The binder in these trials, a nanobody, covers a patch of the bacterial RNA-binding protein Hfq made up of the end of a helix, neighbouring strands and loops, and the acidic tip of the chain. Structures and outcomes alike are computed, so every verdict on binding is a prediction rather than a measurement.

Target sequence: MGKAINLQDMFLNQVRKEGIGVTIYLMNSVQLRGLVRGFDAFTVLLDTPGKPTQLVYKHAVASIVPSRPIGGGRGHDEHPEEHQTEE

Starting nanobody: EVQLVESGGGVVQPGGSLRLSCAASGSDFDVLAMAWYRQAPGKQRELVALIFSDGNTDSADSVKGRFTISRVNAKDTVYLQMNSLRPEDTALYYCYMYVRLRGRRRDYWGQGTLVTVSS

Residues are numbered sequentially along each chain, not by an antibody scheme. Every mutation is made in the nanobody and judged against the baseline, the best design so far.

## Trial 1: N56D

Problem: What happens when N56D puts a negative charge in CDR2?

Solution: The variant is a far better predicted binder. N56 rests against Hfq's S67 and hydrogen-bonds to its backbone. D56 still rests there but trades the hydrogen bond for a salt bridge with Hfq's R33. Pairing with that strand arginine apparently outweighs the loss of another salt bridge, from binder D54 to target R68. N56D enters the baseline.

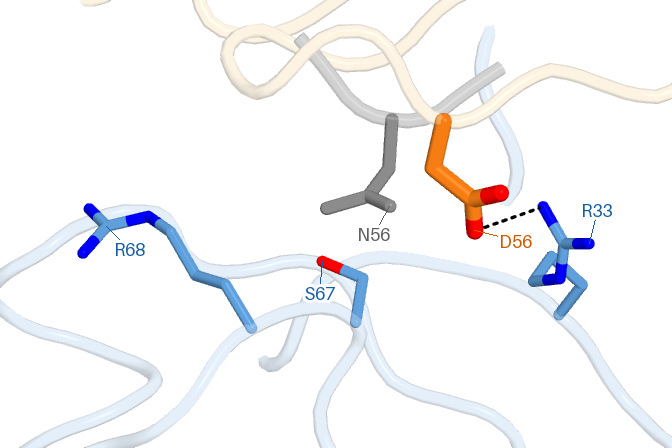
N56D is shown with the old side chain in gray, the new one in orange, and target residues R33, S67 and R68 in blue. In every panel, a dashed line is a polar contact in that particular model; the text follows the consensus of the predictions, so the two can differ.

## Trial 2: S53R

Problem: How does S53R, a long basic side chain in CDR2, fare?

Solution: It makes a better predicted binder. S53 only grazes Hfq's G19, whereas R53 hydrogen-bonds to the backbone of E18, at the end of the target helix. The extra reach probably explains the gain. S53R is carried forward.

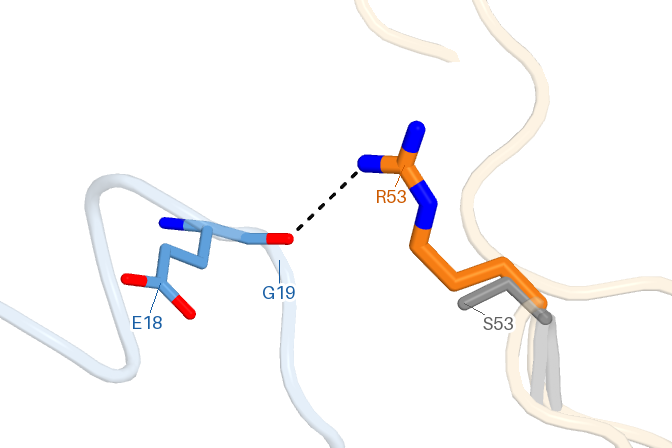
S53R is shown beside target E18 and G19.

## Trial 3: Y98L

Problem: What follows when Y98L swaps an aromatic ring in CDR3 for an aliphatic group?

Solution: The result is neither a better nor a poorer predicted binder. Y98 lies against Hfq's L35 and D47 and hydrogen-bonds to D47; leucine hardly reaches either. Neighbours may compensate: binder F52 picks up target P49, and binder R105 gains a salt bridge to D47, though it loses its bond to the target's R16 backbone. The baseline keeps Y98.

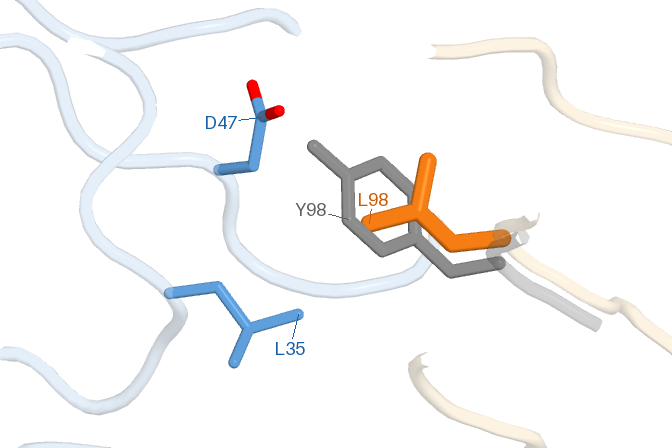
Y98L is shown with target L35 and D47.

## Trial 4: G103V

Problem: What does G103V do by adding a branched side chain to CDR3?

Solution: It yields a far poorer predicted binder. Glycine brushes Hfq's E86 and valine brushes E86 and E87, so the contacts do not explain the drop. The loop may need a backbone shape that glycine adopts more easily. G103 stays.

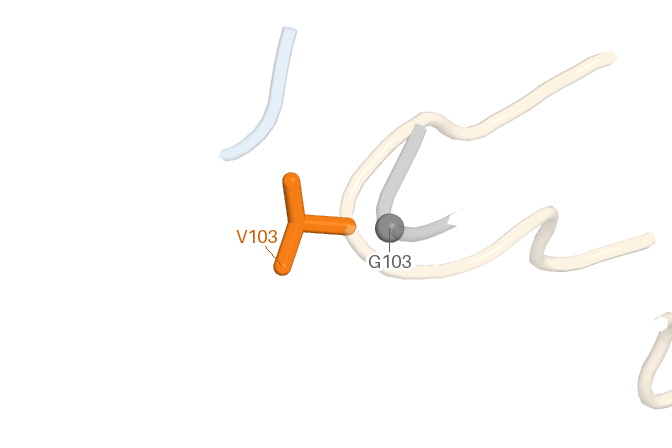
G103V is shown with no target residue close enough to draw.

## Trial 5: L32V

Problem: What is the effect of shortening a CDR1 side chain with L32V?

Solution: This is a far poorer predicted binder, and it cannot be placed reliably on Hfq. L32 makes only glancing contact with target G19 and L35, too little to explain the result. It may help support the binding loops. L32 stays.

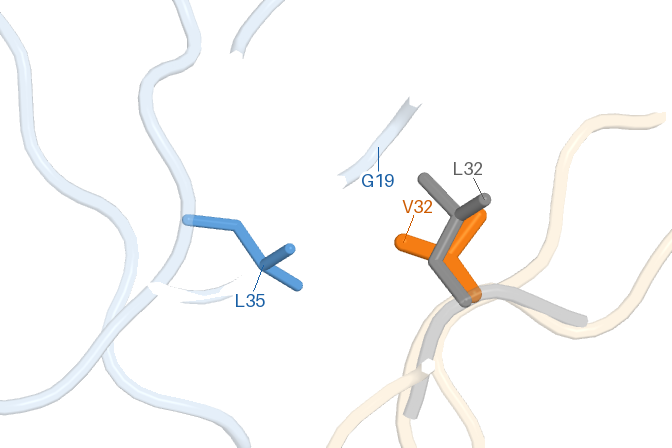
L32V is laid onto the earlier design's pose, near target G19 and L35.

## Trial 6: L32Y

Problem: What about a larger residue at that position, L32Y?

Solution: Tyrosine also gives a far poorer predicted binder, with an uncertain placement. Since both smaller and larger replacements fare badly, leucine's particular shape probably matters more than its light touch on Hfq's G19 and L35 suggests. The baseline is unchanged.

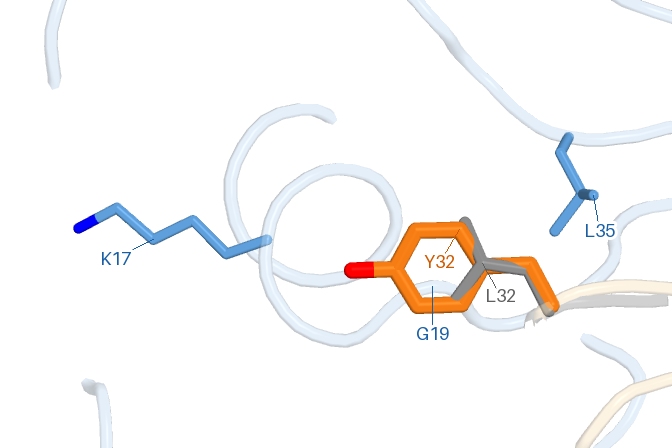
L32Y is laid onto the earlier design's pose, near target K17, G19 and L35.

## Trial 7: R105D

Problem: What comes of reversing a CDR3 charge with R105D?

Solution: The variant is a far poorer predicted binder, with no dependable binding mode. R105 hydrogen-bonds to the backbone of Hfq's R16 and V36, lies against R37 and E86, and forms a salt bridge with E86, while its own backbone bonds to that of E87. Aspartate is presumably too short to span this network, and its charge would oppose E86. R105 stays.

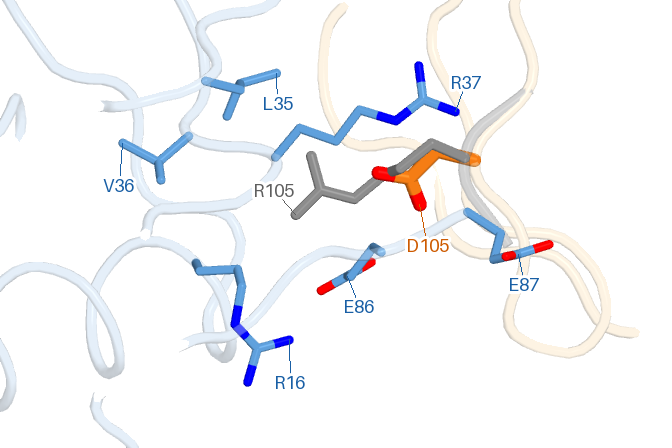
R105D is laid onto the earlier design's pose, among target R16, L35, V36, R37, E86 and E87.

## Trial 8: R53G

Problem: How does the design respond when R53G removes a CDR2 side chain?

Solution: It becomes a poorer predicted binder. The hydrogen bond to Hfq's E18 backbone disappears, and glycine makes no lasting contact. Like the earlier serine, it seems to lack the necessary reach. R53 remains.

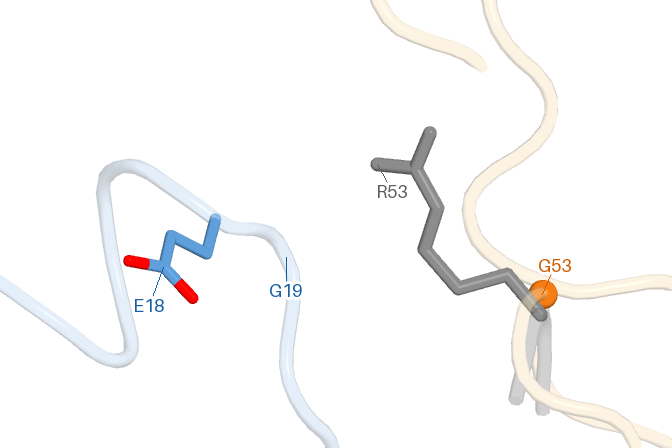
R53G is shown beside target E18 and G19.

## Trial 9: Y98R

Problem: What happens when Y98R adds a positive charge to CDR3?

Solution: A far poorer predicted binder results, and its position on Hfq is unresolved. Arginine might have paired with target D47, but Y98 also covers the hydrophobic L35. Because leucine is tolerated here, the likely trouble is burying a charge rather than losing the ring. Y98 stays.

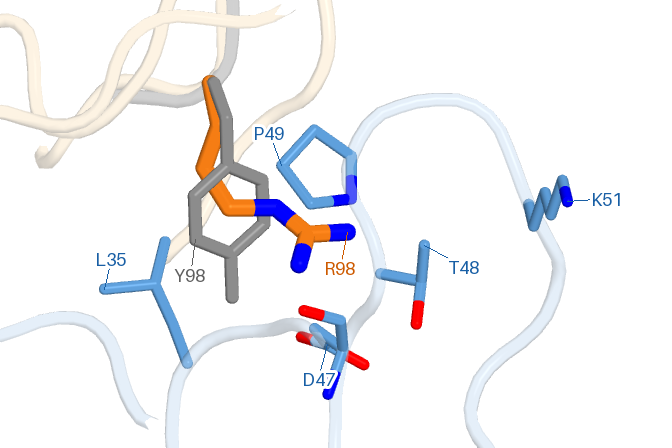
Y98R is laid onto the earlier design's pose, near target L35, D47, T48, P49 and K51.

## Trial 10: R105G

Problem: What does R105G do, leaving this CDR3 position without a side chain?

Solution: It too is a far poorer predicted binder that finds no convincing placement. Glycine brings no opposing charge, so the loss of arginine's links to Hfq's R16, V36, R37 and E86 could account for both substitutions here. R105 is retained.

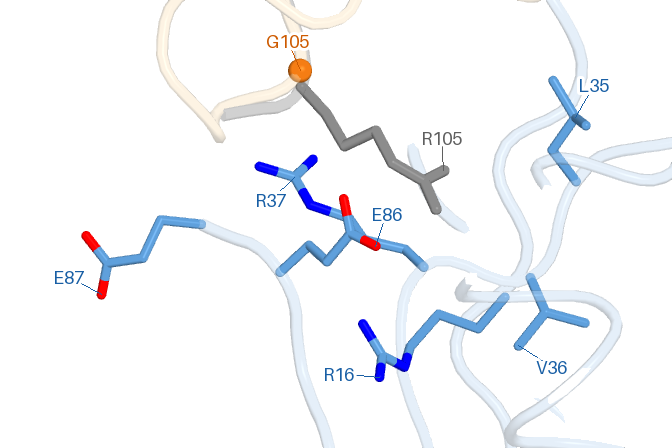
R105G is laid onto the earlier design's pose, among target R16, L35, V36, R37, E86 and E87.

## Trial 11: A33L

Problem: How does extra hydrophobic bulk in CDR1, from A33L, play out?

Solution: The design is a far poorer predicted binder. A33 sits against Hfq's P49, and leucine touches L35 as well. Binder R53 gains contact with target G19, and binder R105 a salt bridge with D47. However, binder Y37, L50 and F52 lose their packing against target G50, P49 and G34, respectively. The larger side chain may wedge a snug interface apart. A33 stays.

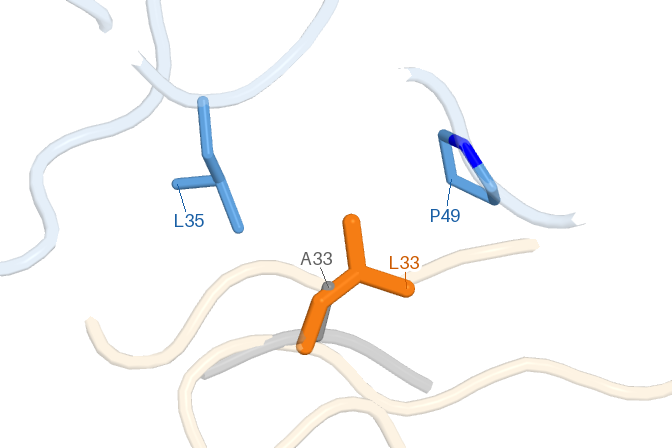
A33L is shown with target L35 and P49.

## Trial 12: F52N

Problem: What results when F52N puts a small polar group in CDR2?

Solution: The outcome is a far poorer predicted binder, whose docking is uncertain. The F52 ring lies across Hfq's G21, R33, G34 and L35. Glycines leave a flat surface that suits an aromatic ring, and asparagine probably cannot cover it. F52 stays.

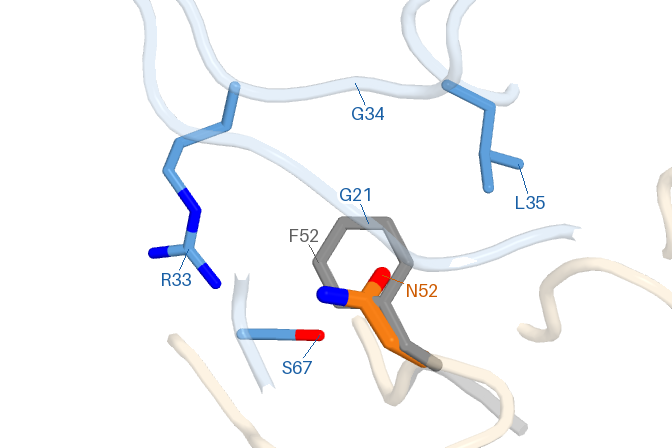
F52N is laid onto the earlier design's pose, near target G21, R33, G34, L35 and S67.

## Trial 13: D54Y

Problem: What is the effect of D54Y, which replaces a CDR2 acid with an aromatic residue?

Solution: This is a better predicted binder. D54 hydrogen-bonds to Hfq's S67 and touches R68, but has lacked its salt bridge since trial 1. Y54 keeps the R68 contact, adds packing against I20 and hydrogen-bonds to the E18 backbone. Binder D56 now bonds to S67, while binder F52 and R53 settle against target P49 and G19. A ring with a polar tip seems well suited to this mixed surface. D54Y joins the baseline.

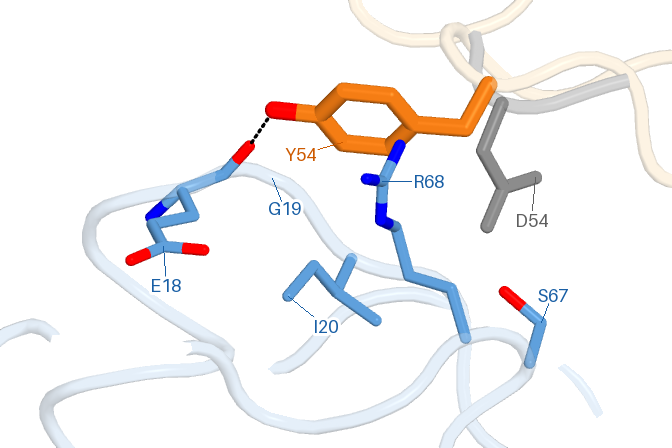
D54Y is shown with target E18, G19, I20, S67 and R68.

## Trial 14: R100Y

Problem: How does tyrosine fare in CDR3, as R100Y?

Solution: Here it gives a far poorer predicted binder. R100 hydrogen-bonds to the backbone of Hfq's R16 and K17 and forms a salt bridge with E86; tyrosine merely skims R16. Binder R104 also loses its salt bridge to target E87, and binder R105 its packing against R37 and E86. R100 therefore appears to hold the helix and acidic tail against the loop, and it stays.

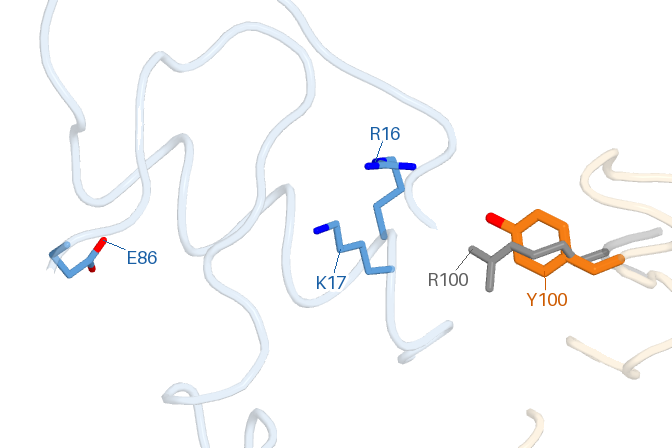
R100Y is shown with target R16, K17 and E86.

## Trial 15: R100H

Problem: What happens with histidine at the same position, R100H?

Solution: The variant is a poorer predicted binder. H100 hydrogen-bonds to Hfq's E86, but the salt bridge and the bonds to the helix backbone are gone. Binder R105 loses contact with target R37, and binder R106 its bond to the E87 backbone. Keeping a link to E86 may be why histidine costs less than tyrosine. The baseline keeps R100.

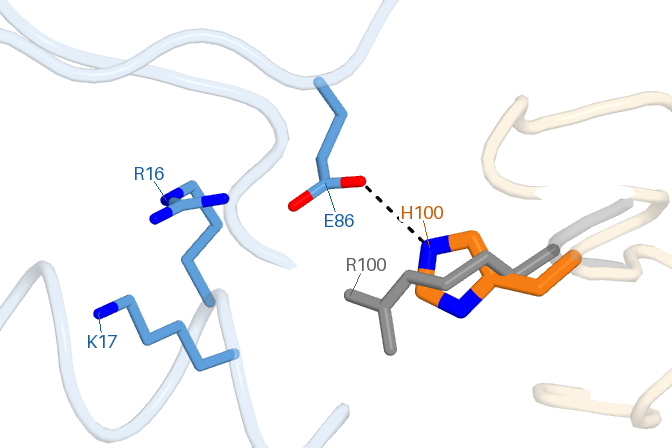
R100H is shown with target R16, K17 and E86.

## Trial 16: R104N

Problem: What follows when R104N removes a charge from CDR3?

Solution: As a predicted binder, the variant is about level with the baseline. R104 forms a salt bridge with Hfq's E87, which asparagine scarcely touches. This pairing at the very end of the target chain apparently contributes little. R104N is not adopted.

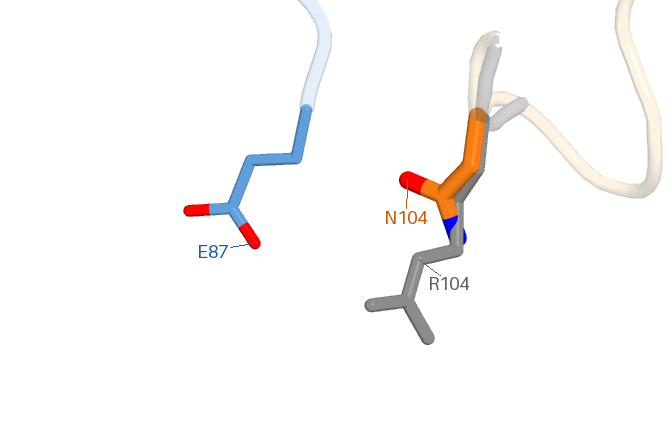
R104N is shown beside target E87.

## Trial 17: D28T

Problem: What does D28T do by neutralising an acid in CDR1?

Solution: It leaves an essentially equivalent predicted binder. Neither residue keeps steady contact with Hfq. Elsewhere, binder R104 gains packing against target E87 while binder R106 loses its bond to that residue's backbone. The baseline stands.

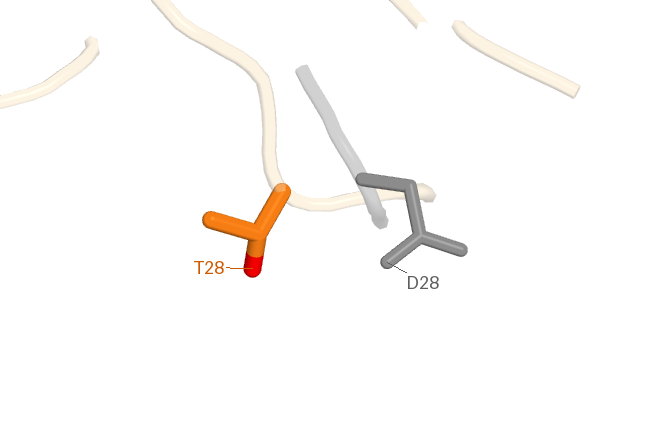
D28T is shown with the old binder laid onto the new pose and no target residue close enough to draw.

## What Hfq wants from a binder

The best design carries N56D, S53R and D54Y, all in CDR2. It is a far better predicted binder than the starting nanobody, and its interface is modelled with confidence.

Final nanobody: EVQLVESGGGVVQPGGSLRLSCAASGSDFDVLAMAWYRQAPGKQRELVALIFRYGDTDSADSVKGRFTISRVNAKDTVYLQMNSLRPEDTALYYCYMYVRLRGRRRDYWGQGTLVTVSS

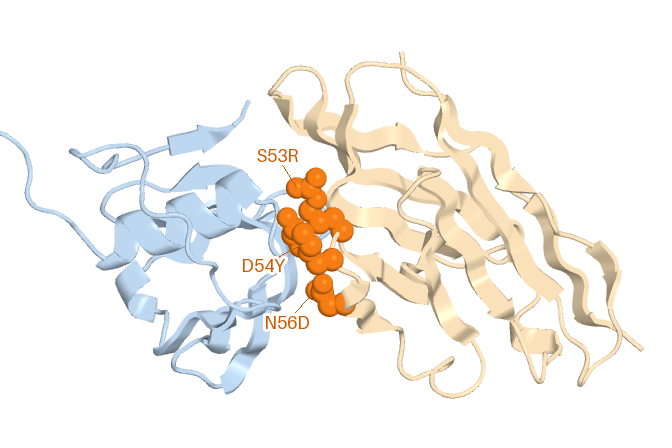
The final complex shows the target in pale blue, the binder in pale orange, and the side chains that differ from the start as orange spheres.

In CDR2, the predictions favor an aromatic F52 over Hfq's G21 and R33 to L35, and an acidic D56 beside Hfq's R33. They also favor long side chains, R53 and Y54, that can hydrogen-bond to the target's E18 backbone, with the tyrosine covering I20 and R68.

In CDR3, they favor arginines at 100 and 105, each linking the target's helix backbone to E86. Position 98 accepts tyrosine or leucine near target L35, while the charges at binder positions 28 and 104 look dispensable. Binder Y37, L50, Y96 and W109 meet Hfq's P49–G50 loop, though their importance is untested.

The predictions argue against replacing binder F52, R100 or R105, placing arginine at 98, enlarging A33 or G103, and resizing L32, even though those last two residues hardly touch the target.